Side-chain edits in a minibinder against carboxymuconolactone decarboxylase

The starting design was a helical minibinder of 75 residues, set against a carboxymuconolactone decarboxylase from Gammaproteobacteria. All structures and binding effects described here came from prediction, not measurement.

Target sequence: MMRRKKMKTRLEAGYELFKQLHGAHAGDALVAATSDICPDFADMNAEIGFGMIFNRPNLDIKTRELIVISLCAALGDMPGQLCAHIEAALSCGATKDECVEAILQVSLYAGFARVSNALRVAKEVF

Starting binder sequence: MTEEEKKLYSSPRFKRRLRDVLLVAKHQTGGKLDVEDPNSPAYKAVAKWAKENYEDKKAGIGQHDSLKELLKELQ

The binder lay against the target mainly through helix 2. At one end of that helix, Arg13, Arg16 and Arg17 formed salt bridges with the target's Glu87 and Glu124. Further along, binder Asp20, Leu23, Val24, His27 and Gln28 followed a helical, alanine-rich stretch of the target from Asp28 to Ser35. From helix 3, binder Ala59 rested on target Ser91.

Each variant was made from the template, meaning the best design so far, and compared with it. Edits always refer to binder residues.

(1) The variant p.Arg16Ile + p.Arg17Phe replaced two arginines in helix 2. Arg16 had lain against target Pro79 and Gly80 and paired with Glu124, while Arg17 had hydrogen-bonded to target His25 and paired with Glu87. Computed binding went down sharply, and no reliable pose emerged. Hydrophobic side chains cannot balance carboxylates, so the lost salt bridges were a likely cause, though neither edit could be blamed alone.

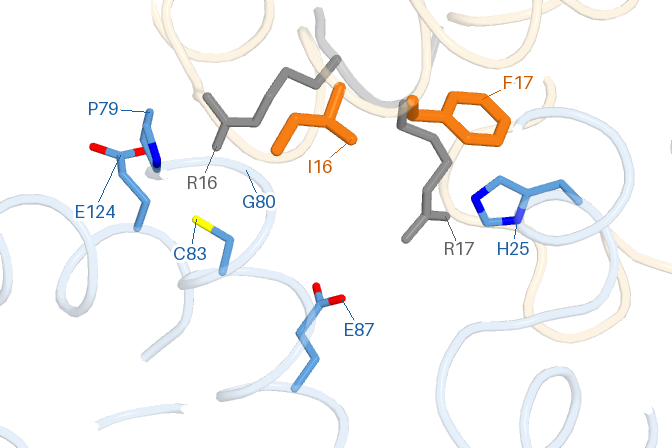
Close-up of p.Arg16Ile + p.Arg17Phe, with old side chains in gray, new ones in orange and target residues, including His25, Glu87 and Glu124, in blue. The close-ups each come from a single predicted structure, whose polar contacts are dashed; some don't hold up in repeat predictions, and the text doesn't count them.

(2) In p.Leu23Tyr + p.Asp65Pro, the helix 2 leucine had rested on target Ala32 and Ala33, and the loop aspartate had made no lasting contact. Computed binding fell a long way, leaving the placement uncertain. Tyrosine may have fitted the alanine surface poorly, or proline may have strained the binder's loop.

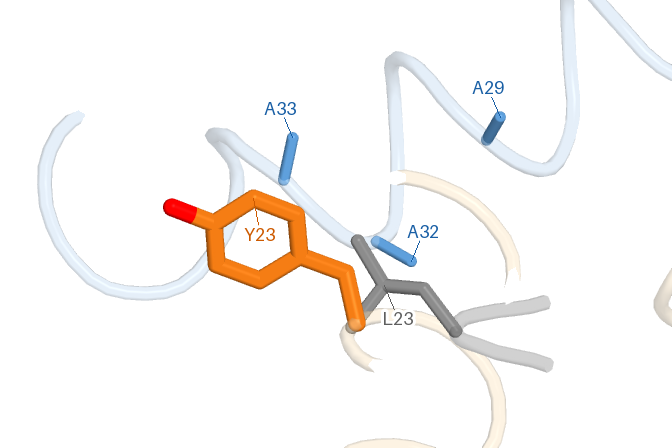
The p.Leu23Tyr edit beside target Ala29, Ala32 and Ala33.

(3) The edit p.His27Lys changed a helix 2 residue that had touched target Ala32 and hydrogen-bonded to Ser35. Computed binding went down, and the new contacts could not be assigned. A flexible, charged lysine was probably a poor substitute for a compact ring that could both cover an alanine and reach a hydroxyl.

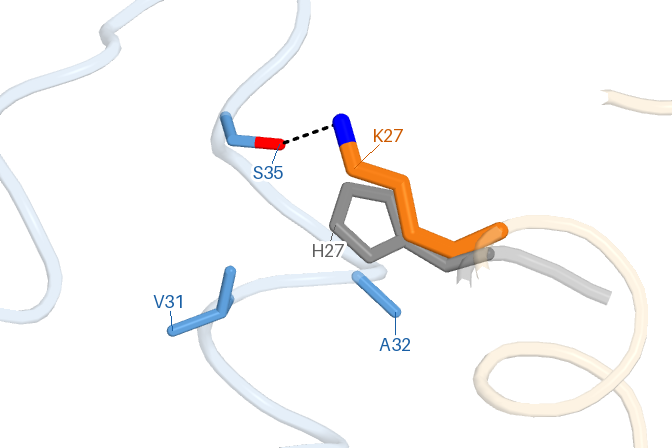
The p.His27Lys edit with target Val31, Ala32 and Ser35.

(4) The variant p.Asp20Glu + p.Lys68Ile involved Asp20, which had sat against target Ala29, and Lys68 in helix 4, which had no steady partner on the target. The result was lower computed binding, with no dependable pose. The longer acid may have crowded the close approach to Ala29, but an effect of the isoleucine on the binder itself could not be excluded.

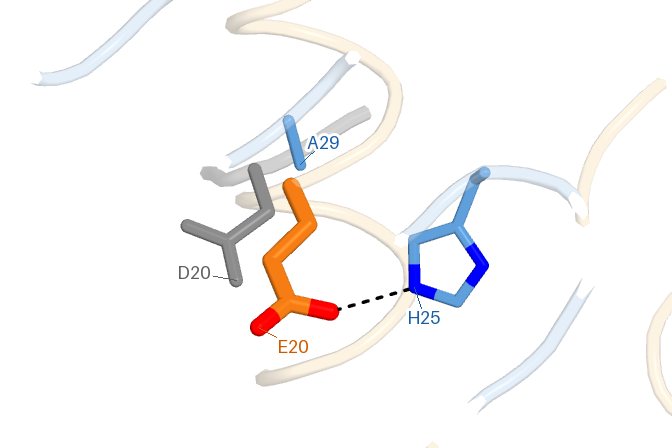
The p.Asp20Glu edit near target His25 and Ala29.

(5) With p.Leu23Ile, the side chain lying on target Ala32 and Ala33 was exchanged for its isomer. Computed binding dropped steeply, and the binder could not be placed with confidence. Both residues are hydrophobic, so shape was the likely issue. Isoleucine branches next to the backbone, which alters its reach and suits a helix less well.

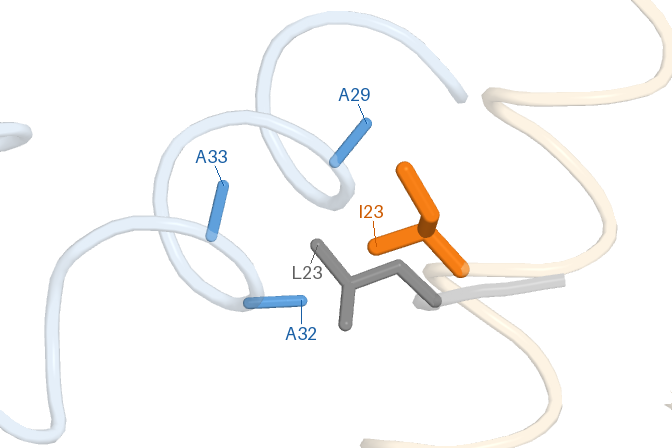
The p.Leu23Ile edit facing target Ala29, Ala32 and Ala33.

(6) The edit p.Gln63Glu put a charge on a loop residue that had only grazed target Ala24. Computed binding declined, and the pose was unresolved. So faint a contact did not explain the result. Possibly the loop needed the amide's ability to donate hydrogen bonds, which a carboxylate lacks.

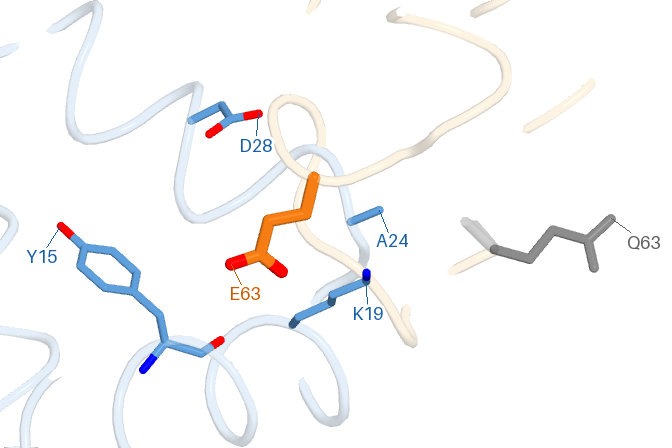
The p.Gln63Glu variant laid onto the earlier design's pose, with target Tyr15, Lys19, Ala24 and Asp28.

(7) In p.Arg17His + p.Val24His, the arginine had engaged target His25 and Glu87, and the valine, also in helix 2, had covered target Asp28 and Ala29. Computed binding went far down, with no trustworthy pose. A short, mostly neutral histidine would struggle to replace the salt bridge, and a polar ring might not fit valine's space. Either could have been responsible.

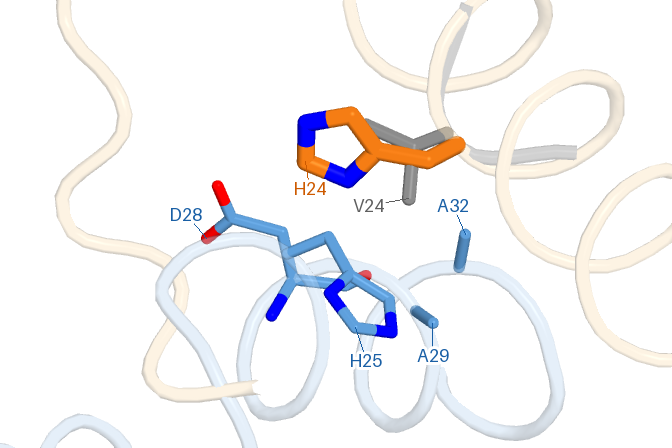
The p.Val24His edit, with the variant laid onto the earlier design's pose near target His25, Asp28, Ala29 and Ala32.

(8) The single edit p.Arg17Thr again replaced the partner of target His25 and Glu87. Down went computed binding, and the placement became unclear. This variant isolated position 17, and suggested that arginine's length and positive charge let it serve both target residues. Threonine, like the phenylalanine and histidine tried earlier, lacked that combination.

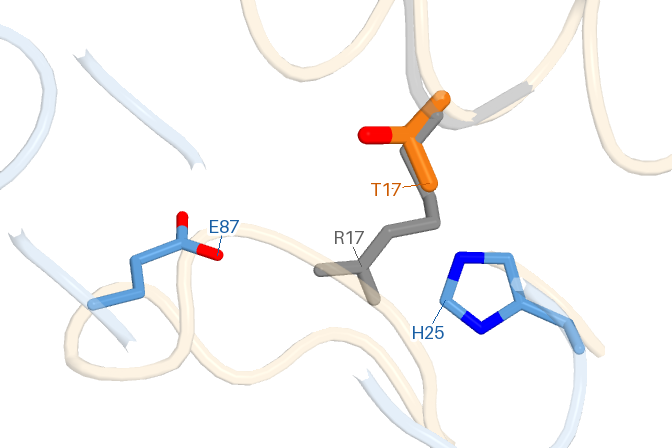
The p.Arg17Thr variant laid onto the earlier design's pose, beside target His25 and Glu87.

(9) The edit p.Arg13Tyr changed a helix 2 residue that had lain among target Glu87, Glu124 and Val125, forming a salt bridge with Glu87 and a hydrogen bond to the Glu124 backbone. Computed binding decreased, and no clear pose remained. The long, rigid tyrosine may have been unable to fit there while keeping a polar link to Glu87.

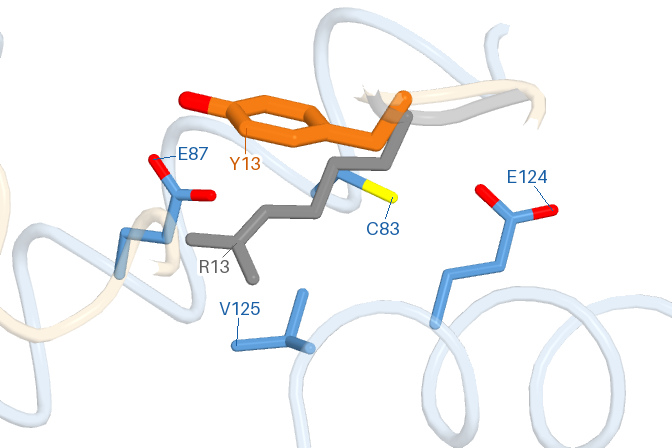
The p.Arg13Tyr variant laid onto the earlier design's pose, among target Cys83, Glu87, Glu124 and Val125.

(10) The variant p.Arg13His + p.Arg16Glu replaced the arginine paired with target Glu87 and the one that had paired with target Glu124 beside Pro79 and Gly80. Computed binding went up, and this became the template. In a shifted pose, His13 nestled against target Cys83, Glu87 and Glu124 and hydrogen-bonded to Glu87, while Glu16 only brushed Gly80. Binder Ser11 gained a hydrogen bond to target Glu124, and binder Val21 and Trp49 met target His25 and Ala24, respectively. Binder His27 lost its bond to target Ser35. The compact histidine may have allowed better seating, but this pair alone could not settle the credit.

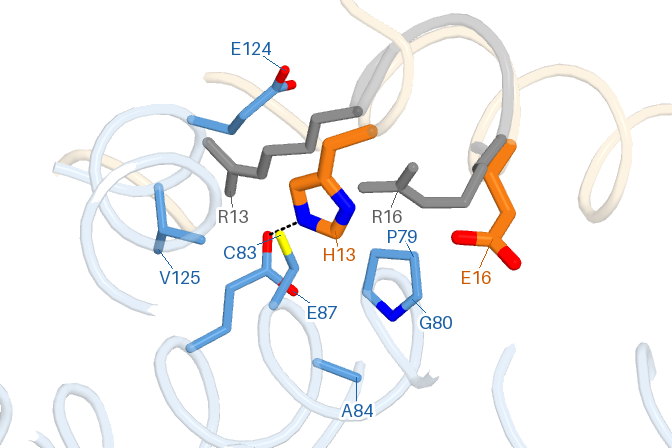
The edits p.Arg13His + p.Arg16Glu, with target residues including Gly80, Cys83, Glu87 and Glu124.

(11) In p.Leu23Ile + p.Lys57Glu, the leucine had covered target Ala32 and Ala33. Lys57, in helix 3, had hydrogen-bonded to the target's Leu21 backbone and touched His22 and Glu87. Computed binding fell. Ile23 now met target Ala29, while Glu57 hydrogen-bonded to target His25 and, backbone to backbone, to Ala24. Binder Trp49 lost its contact with that alanine. Repulsion from target Glu87 may have displaced the new acid, though isoleucine had already lowered computed binding by itself.

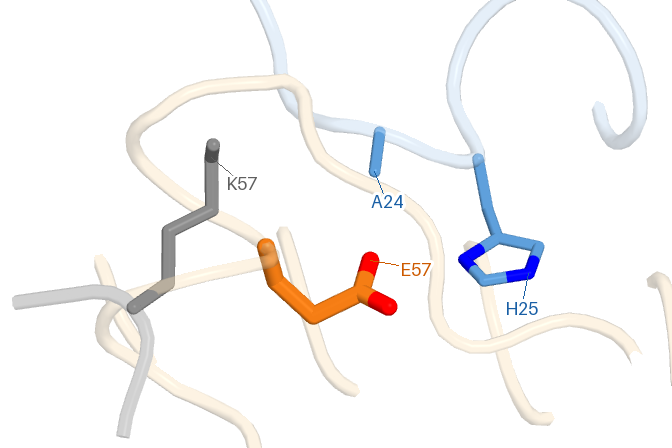
The p.Lys57Glu edit near target Ala24 and His25, with the old binder laid onto the new pose.

(12) The variant p.Glu16Leu + p.Lys58Ile altered the glutamate that had skimmed target Gly80 and a helix 3 lysine that had leaned on target Val125. A large drop in computed binding followed, with no credible pose. Those modest contacts did not account for it. Two hydrophobic side chains may have been ill suited to a region bordered by target glutamates.

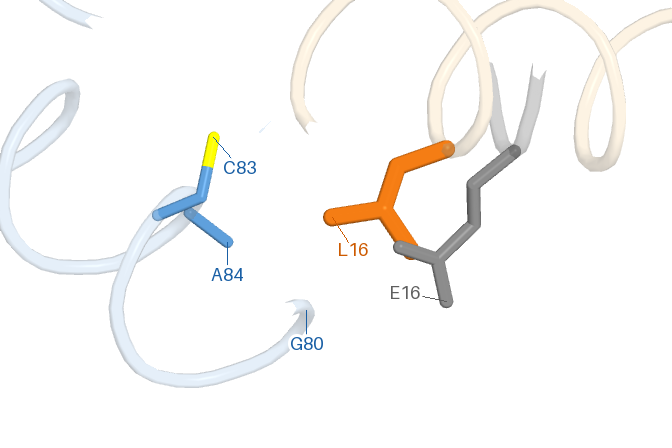
The p.Glu16Leu edit near target Gly80, Cys83 and Ala84.

(13) The edit p.Glu16Arg returned the original residue to a position that had been in only faint contact with target Gly80. Computed binding rose, and the variant became the template. Arg16 lay against Gly80 and again formed a salt bridge with target Glu124, the likely source of the gain. Binder His27 recovered its hydrogen bond to target Ser35, while binder Ser11 lost its bond to Glu124. This template differed from the start only by His13, so the histidine could now be credited for the gain in variant 10.

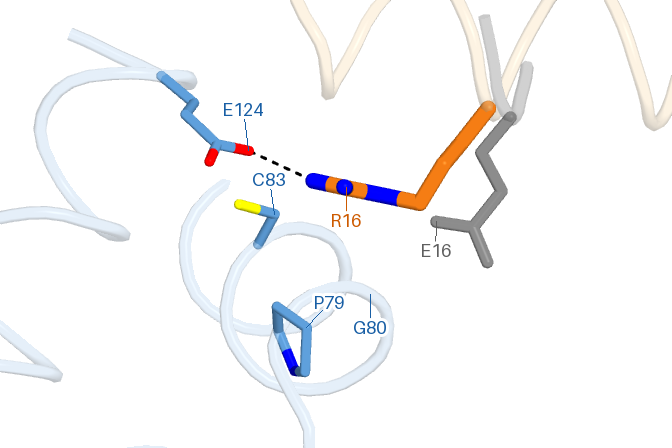
The p.Glu16Arg edit with target Pro79, Gly80, Cys83 and Glu124.

(14) With p.Trp49Phe, a smaller ring replaced the helix 3 tryptophan that had rested on target Ala24. Computed binding went down. Phe49 touched target His25 instead, and the pose moved. Binder His13 left target Cys83 and Glu124 to lie on Glu87, while binder Arg16 left target Gly80, met Cys83 and paired with Glu87. The larger ring had probably helped hold the whole binder in register.

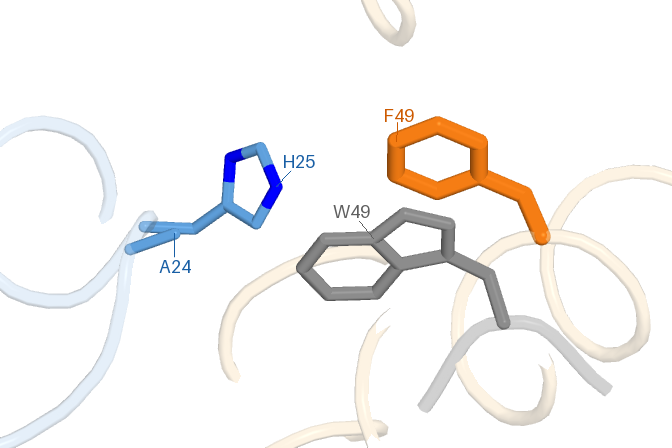
The p.Trp49Phe edit beside target Ala24 and His25.

(15) The edit p.Gln28Ser shortened the helix 2 side chain that had hydrogen-bonded to target Asp28. Computed binding suffered a large fall, and the pose could not be established. Serine can donate a hydrogen bond too, but was probably too short to reach the carboxylate, and it also favors a helix less than glutamine does.

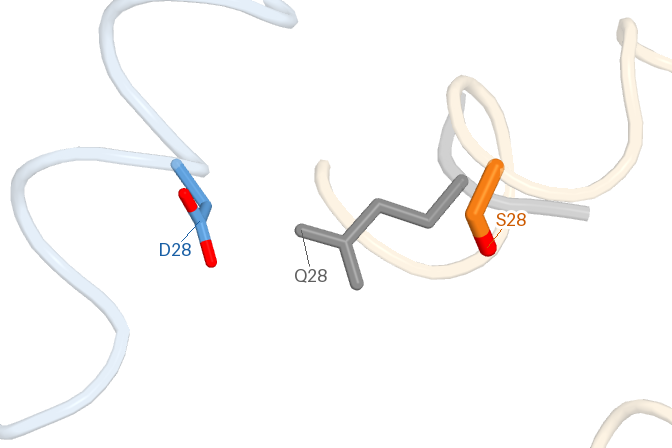
The p.Gln28Ser edit opposite target Asp28.

(16) The edit p.Lys57Arg kept the charge of a residue that had hydrogen-bonded to the target's Leu21 backbone and Ser91 and touched His22 and Glu87. Computed binding went up, making this variant the template. Arg57 gave up the Ser91 bond but retained the other contacts, added target Gly23 and formed a salt bridge with Glu87. Its broad guanidinium group probably served the backbone and the carboxylate together better than lysine's single amine could.

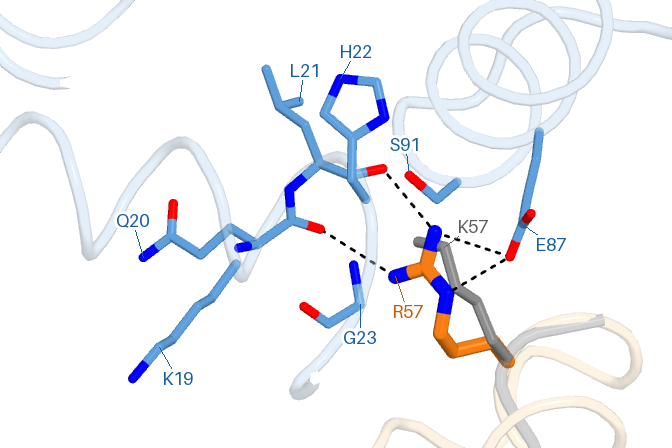
The p.Lys57Arg edit among target residues including Leu21, His22, Gly23, Glu87 and Ser91.

(17) In p.Leu23Met + p.Val24Ser, the leucine had lain on target Ala32 and Ala33, and the valine on target Asp28 and Ala29. Computed binding went down heavily. Both new residues kept the same partners, so the contacts alone gave no explanation. A more flexible methionine and a smaller, polar serine may have covered that surface less snugly, but their effects were not separated.

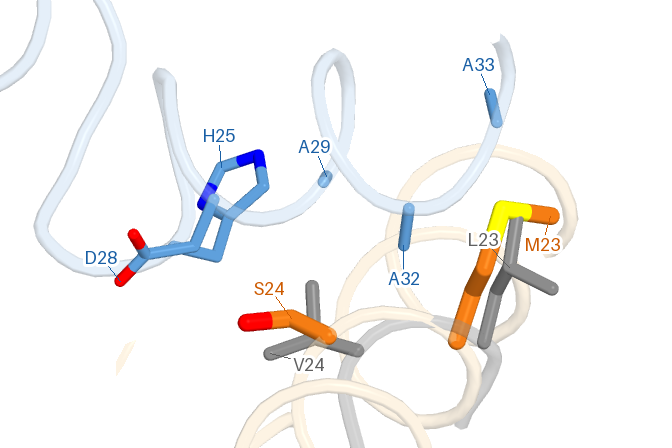
The edits p.Leu23Met + p.Val24Ser, with target His25, Asp28, Ala29, Ala32 and Ala33.

The best design was variant 16, which carried p.Arg13His + p.Lys57Arg relative to the start. Its computed binding was far above that of the starting design, and its interface was predicted with confidence.

Final binder sequence: MTEEEKKLYSSPHFKRRLRDVLLVAKHQTGGKLDVEDPNSPAYKAVAKWAKENYEDRKAGIGQHDSLKELLKELQ

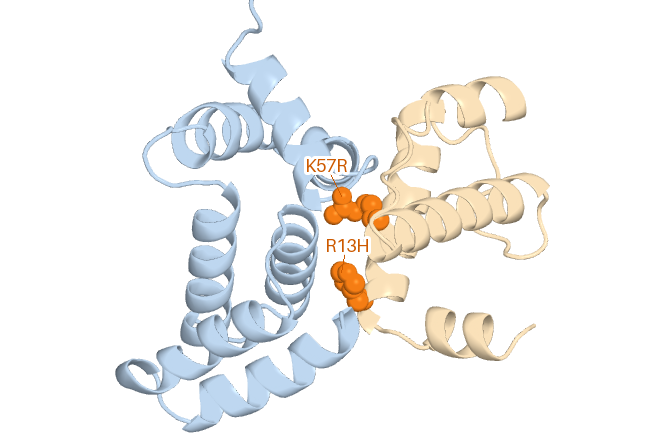
The whole final complex, with the target in pale blue, the binder in pale orange and the side chains that differ from the start as orange spheres.

Around the target's Glu87 and Glu124, the predictions favored a compact hydrogen-bonding histidine at binder position 13 and arginines at 16, 17 and 57. Arg16 paired with Glu124, while Arg17 and Arg57 shared Glu87. Positive charge was not needed everywhere, since histidine outdid arginine at 13.

Along the target helix from Asp28 to Ser35, the predictions favored leucine at binder position 23, histidine at 27 for the Ser35 bond, and glutamine at 28 to reach the target's aspartate. Binder Asp20 and Val24 also seemed worth keeping, although they were only changed in pairs. Beside the target's Ala24, the preferred binder residues were a large tryptophan at 49 and a neutral glutamine at 63, which in the final model donated its polar contacts to the backbone at target Lys19 and Ala24.

The predictions argued against tyrosine at binder position 13, shortening 17, 28 or 49, isoleucine at 23, lysine at 27 and an acid at 16 or 63. With less certainty, they also disfavored an acid at 57 and hydrophobic replacements near the target's glutamates.